Side-chain replacements in a minibinder against MGME1

The binder covers a surface of the human mitochondrial exonuclease MGME1 that runs from a helix bearing glutamines, hydrophobic residues and arginines, across a largely nonpolar middle, to a pair of strands and a neighbouring helix. All structures and outcomes here, including any effect on binding, are predicted by computation rather than measured.

The target sequence is: VPQNWFPIFNPERSDKPNASDPSVPLKIPLQRNVIPSVTRVLQQTMTKQQVFLLERWKQRMILELGEDGFKEYTSNVFLQGKRFHEALESILSPQETLKERDENLLKSGYIESVQHILKDVSGVRALESAVQHETLNYIGLLDCVAEYQGKLCVIDWKTSEKPKPFIQSTFDNPLQVVAYMGAMNHDTNYSFQVQCGLIVVAYKDGSPAHPHFMDAELCSQYWTKWLLRLEEYTEKKKNQ

The starting design, a 100-residue minibinder, is: SPEMAKEEVQAIEWLAKEVEEILRQGTPHWAIWMARLAVDAAEETGDPELIAKVELLLAEALIKAGDPRAREIIEKAKKIAEELGSPELIEEVEKVRKKK

The predicted pose of the binder on its target:
């Protein structure tokens, strides 16, 4: 149990959107400062088992591709993920038309993979938007807040180069979602809050994406685990 | 090296424990995702008992997701259990098969 437990939901905030809901999704700009990001906290608090599995995967890839080939491979994976998120932001933005979009982004296998999911997504409230937890002092950049099958969710989009998932973020995806959720619920830039999460894993070959829905109870369980990771990070910082 | 093999088994066992927890949470698609990572890691060890055990976890996740591919995975684990002649592992395979 974390020493400084804090609730994921804000009791002073409505569960439902209020009358000032924007017609255009929020996009709060990310500002770098001295407080840590969600991804930095998670990276700095990996267990030894997570580190071992990641290093094992890296060494296998280097053996197969060579060091330069591995660097090119990881750069391409990063670029594909960035383009996927850009395409999704464009698709989900009510201000853009298909004619204004890069058609190459729309022809990606990852975009084909998520079409089933996108049919169930509506009421987009935020896209690629910064969050800050002003009490717990961490920041993040969430992918999307929207309704999925009628439930308002923090949605995180992940790419996978089937058949094998990448190890790097696989263990911590639920923690990332709840950390963004908690920050948004306590961020004065937002007037609403969210109780559910959704992780969508998209596949390069266009195979149907897998949604992983997280209801409020599951989010609370992962929130406690996130608070422990944040506490561990803070203790490491004090000893530096 | 023997030290690397020990750490590898420990990491896979840690991952298998995480999959079991995820299955109890009722998120079978996430469990499938994590179990496949465990299977890939176990296969590289060449340890047939470890491979069969994590394959049975994957099969349980597939069963909970209603995915018919569980049958193929159970058959793979069954073949390993029979080749090893392990009564405990054969029993584990049958327990999972009956859940289908």

On the binder's first helix, E7, E8, A11 and W14 face the target helix around Q49 to R56, while Q25 reaches target L218 and Y222. A loop carrying T27 leads into the second helix, which lays W30, W33, M34 and L37 across the middle of the site and brings E44 to target R56 and R60.

The first step pairs T27E with W33Y, and the design ranks worse than the start. Binder E27 gains a hydrogen bond to target H212. Y33 gives up the tryptophan's contact with target P165 and reaches S160 and Y203. Nearby, binder W30 loses target N173 and P174, and binder R36 comes close to the like charge of target K162. These costs may outweigh the gains, but neither replacement can be blamed alone.

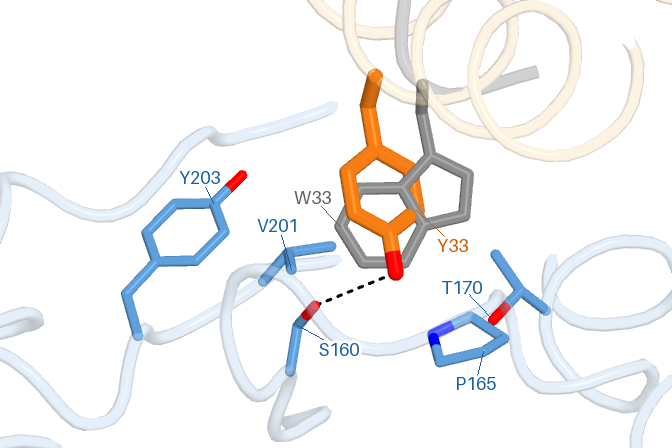
Binder W33Y, with the old side chain in gray, the new one in orange, and target S160, P165, T170, V201 and Y203 in blue. Each close-up shows one of several predicted models, with close polar atoms joined by dashes; the text goes by what most predictions agree on, which may be fewer bonds.

T27V on its own underperforms the start in silico. The threonine only grazes target F213 and L218, whereas valine rests against H212, and binder W30 and W33 lose target N173 and P165 respectively. A purely nonpolar contact from this loop seems insufficient to offset those losses.

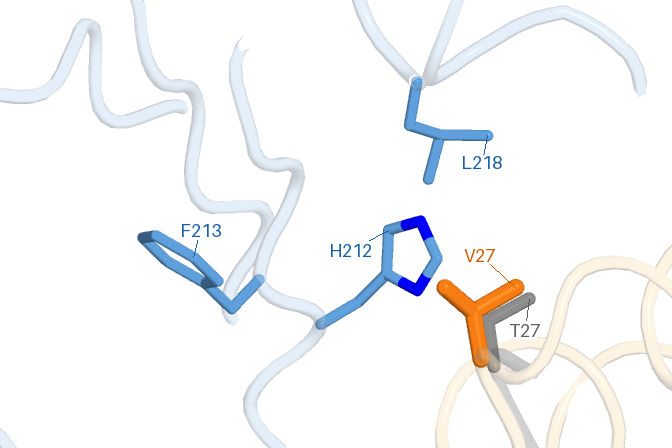
Binder T27V beside target H212, F213 and L218.

With T27D and A41F together, the modelled interface improves greatly, making this the best design so far. Binder D27 hydrogen-bonds to target H212 and Y222 and lies against L218, while binder Q25 moves from Y222 to target K225. At position 41, alanine offered a backbone hydrogen bond to target R56; phenylalanine reaches L53, W57 and I167. A short carboxylate plausibly suits the two polar rings, and a phenyl group the hydrophobic patch, though their contributions cannot be separated. Both are carried forward.

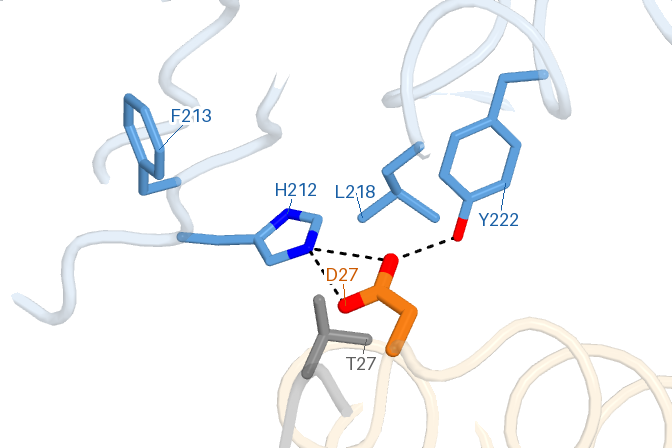
Binder T27D with target H212, F213, L218 and Y222.

On that background, W14E ranks far worse. The binder's tryptophan spreads over target T47, Q49 and Q50, whereas glutamate makes only a hydrogen bond to Q49. The binder shifts, its E8 losing packing against target F52 and R56 and its L15 leaving target L53. The broad indole may help hold the first helix in place.

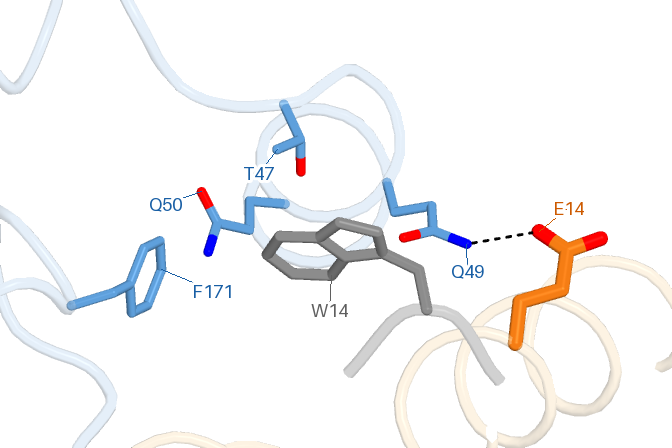
Binder W14E near target T47, Q49, Q50 and F171.

The next step is W14Q, and the modelled interface deteriorates relative to the best design so far. Glutamine hardly reaches target Q49, and the binder sits differently on the target. Since a neutral side chain also falls short, the glutamate's charge is probably not the whole explanation for its result.

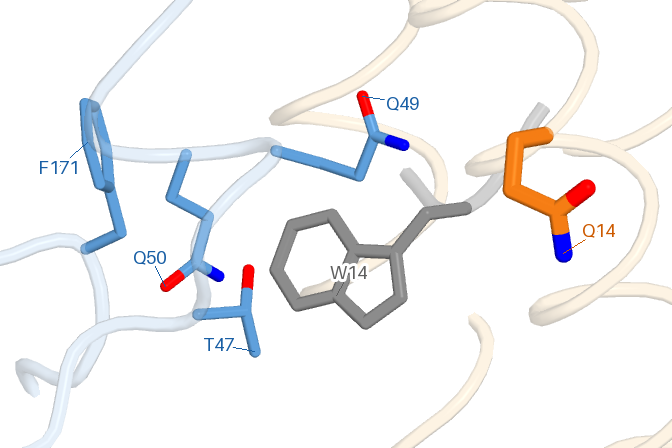
Binder W14Q with target T47, Q49, Q50 and F171.

Combining E7Y, E8Y and W33E gives a design that ranks worse. Both binder tyrosines lie against target F52, as the glutamates did, and Y8 adds L53 but forfeits the salt bridge to R56. Binder E33 pairs with target K164 in place of the tryptophan's contacts with P165, V201 and Y203. Uncovering that nonpolar surface is a likely cost, though the step does not isolate it.

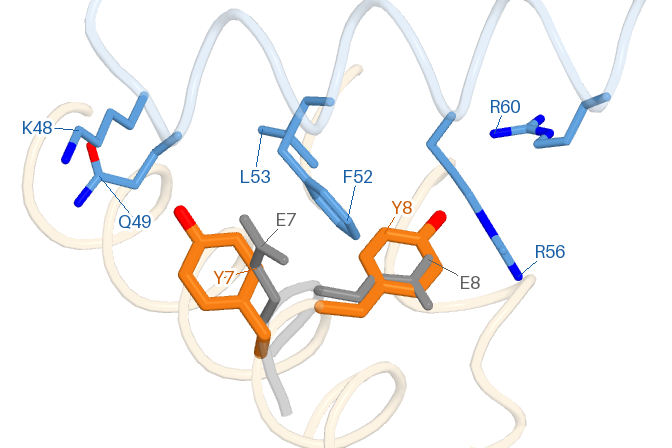
Binder E7Y and E8Y facing the target helix around F52, L53 and R56.

E8D with W30Q leaves the ranking about the same, and neither is kept. Binder D8 retains target F52 and the salt bridge to R56. Q30 keeps target P174 and loses N173, I199 and H212, but hydrogen-bonds to the backbone of T170. That polar contact may compensate for some of the lost ring surface.

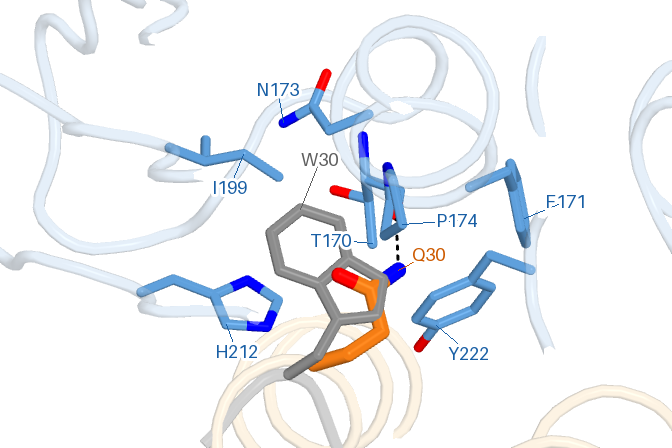
Binder W30Q among target T170, N173, P174, I199 and H212.

W14K ranks about level with the best design so far, which keeps its tryptophan. Lysine touches only Q49 of the target residues that the indole covered, and the binder adopts another placement. The contacts do not explain why lysine is tolerated where glutamine is not.

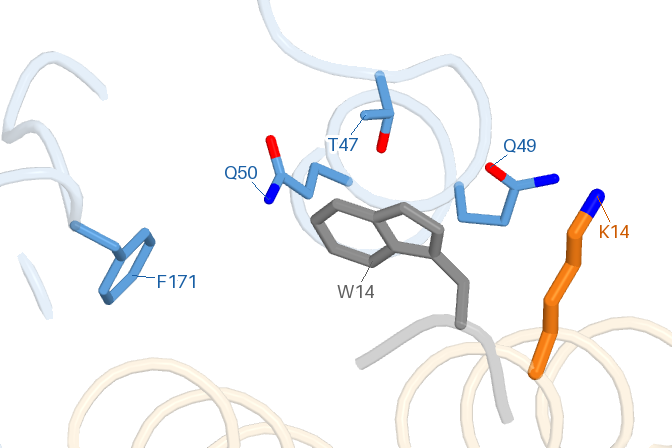
Binder W14K beside target T47, Q49, Q50 and F171.

A step combining E8L, W30Y and E44D outperforms the best design so far in silico, and all three are carried forward. Binder L8 stays on target F52 without the glutamate's salt bridge to R56, and D44 preserves the pairing with target R60. Y30 gives up target N173 and I199, keeps P174 and H212, and hydrogen-bonds to the backbone of T170 and D172. Tyrosine thus offers both ring packing and a polar tip, an attractive explanation, although the gain belongs to the set.

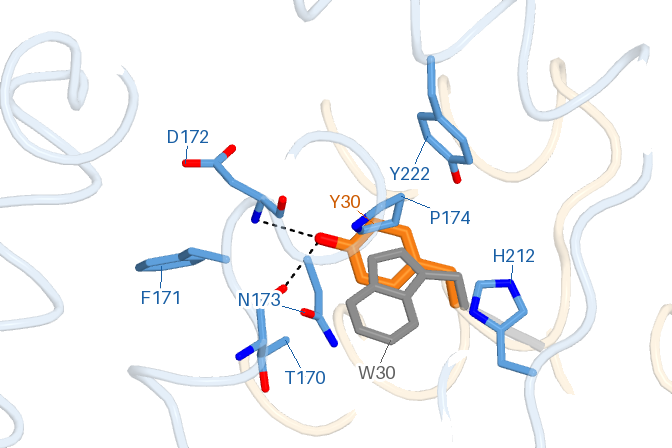
Binder W30Y with target T170, D172, N173, P174 and H212.

When A11I and Q25E are added, the design ranks worse. Binder I11 adds target F52 to the alanine's Q49 and L53. E25 turns a hydrogen bond with target K225 into a salt bridge but leaves Q221. Elsewhere, binder W14 loses target Q50, and binder Y30 its bond to target T170. The bulkier isoleucine may disturb the seating of the helices, or glutamate may cover its patch too sparsely.

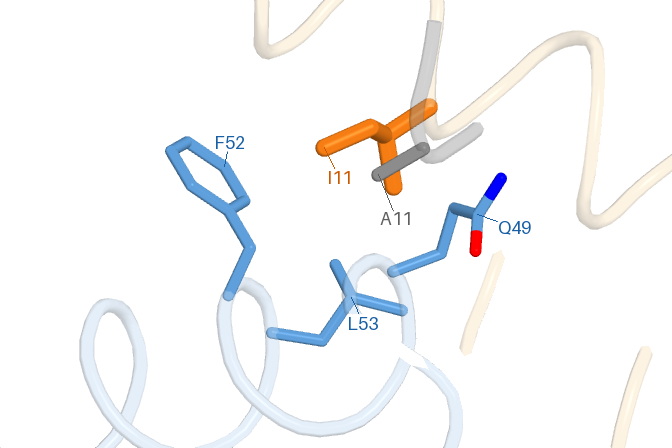
Binder A11I against target Q49, F52 and L53.

At the same positions, A11S and Q25M improve the modelled interface and give a new best design so far. Binder S11 keeps the alanine's contacts with target Q49 and L53. M25 gives up the hydrogen bond to target K225 but lies along L218, Q221, Y222 and K225, with a backbone hydrogen bond to Q221. A flexible nonpolar chain appears well matched to this helical face, though serine may also contribute.

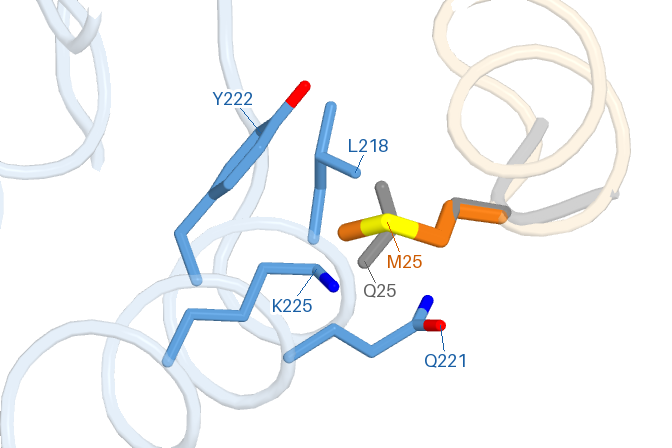
Binder Q25M alongside target L218, Q221, Y222 and K225.

The pair W14N and Y30M underperforms that design in silico. Binder N14 keeps target Q49 but loses T47 and Q50. M30 touches target T170, F171, P174 and H212, yet lacks the hydroxyl to reproduce the tyrosine's bonds to the backbone. Binder D44 also loses its salt bridge to target R60. Either replacement could account for the decline.

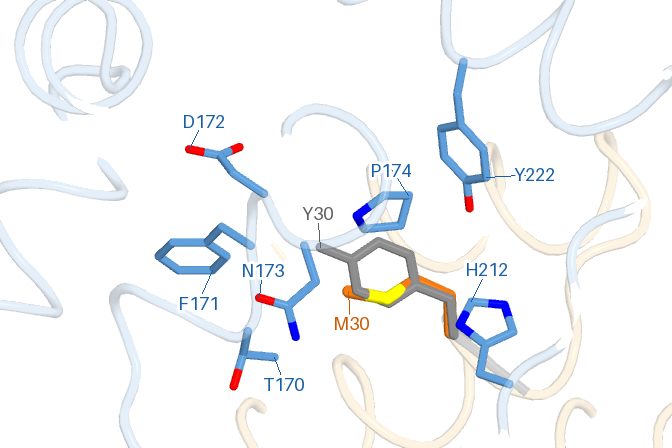
Binder Y30M among target T170, F171, D172, P174 and H212.

With L37I and F41Y, the ranking is essentially unchanged, so the best design so far stands. Binder I37 keeps target F171 but loses I167. Y41 remains on target L53 and R56 and hydrogen-bonds to the L53 backbone, while leaving R60 and I167. The new bond may roughly balance the reduced packing.

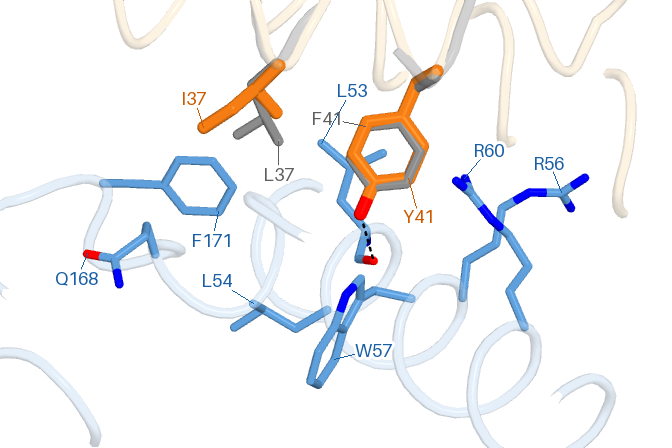
Binder L37I and F41Y near target L53, R56, R60 and F171.

W14L together with F41V makes the modelled interface deteriorate sharply. Binder L14 keeps target Q49 and exchanges T47 and Q50 for F171. V41 reaches only target L53, where phenylalanine also met R56, R60 and I167. Farther off, binder M25 loses target L218, and binder D27 its packing on target Y222. Removing both aromatic rings seems to unsettle much of the interface, but the share of each is unknown.

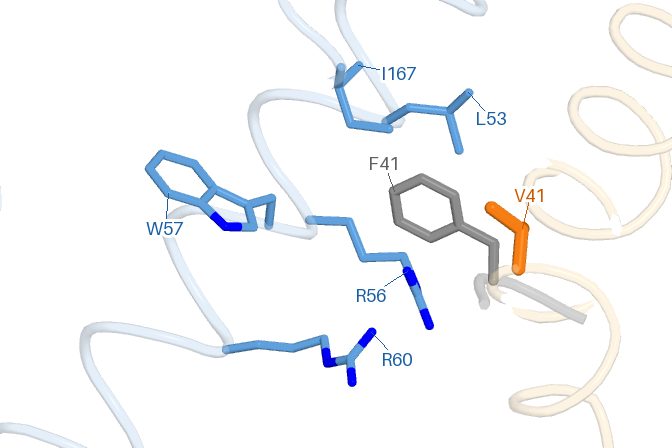
Binder F41V with target L53, R56, W57, R60 and I167.

The best design overall carries E8L, A11S, Q25M, T27D, W30Y, A41F and E44D. It ranks far better than the start, and its interface is predicted with confidence.

Its sequence is: SPEMAKELVQSIEWLAKEVEEILRMGDPHYAIWMARLAVDFAEDTGDPELIAKVELLLAEALIKAGDPRAREIIEKAKKIAEELGSPELIEEVEKVRKKK

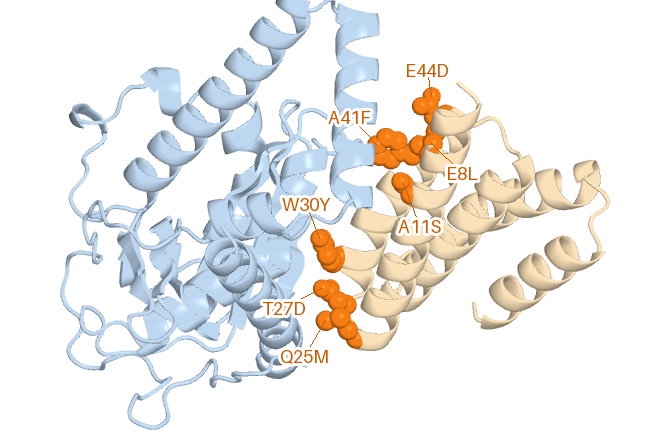
The final complex, with the target in pale blue, the binder in pale orange, and side chains that differ from the start as orange spheres.

On this target, the predictions favor aromatic side chains at binder positions 14 and 41: tryptophan over target T47, Q49 and Q50, and phenylalanine, or perhaps tyrosine, against target L53 and R56. In the middle they favor a tyrosine at binder position 30, bonding to the target backbone at T170 and D172, and a retained tryptophan at 33 over target V201. At the far end they prefer aspartate at binder 27 for target H212 and Y222, and methionine at binder 25 along target L218 to K225. A small residue at binder 11, leucine at 8 against target F52, and an acid at 44 facing the target's arginines complete the pattern. Most of these preferences rest on replacements made in combination.

The predictions disfavor glutamate or glutamine at binder 14, although lysine is tolerated, and valine at 27. With less certainty, they also argue against shrinking binder 41 to valine, replacing the tryptophan at 33, or enlarging 11 to isoleucine. A new hydrogen bond or salt bridge does not reliably make up for the packing lost in gaining it.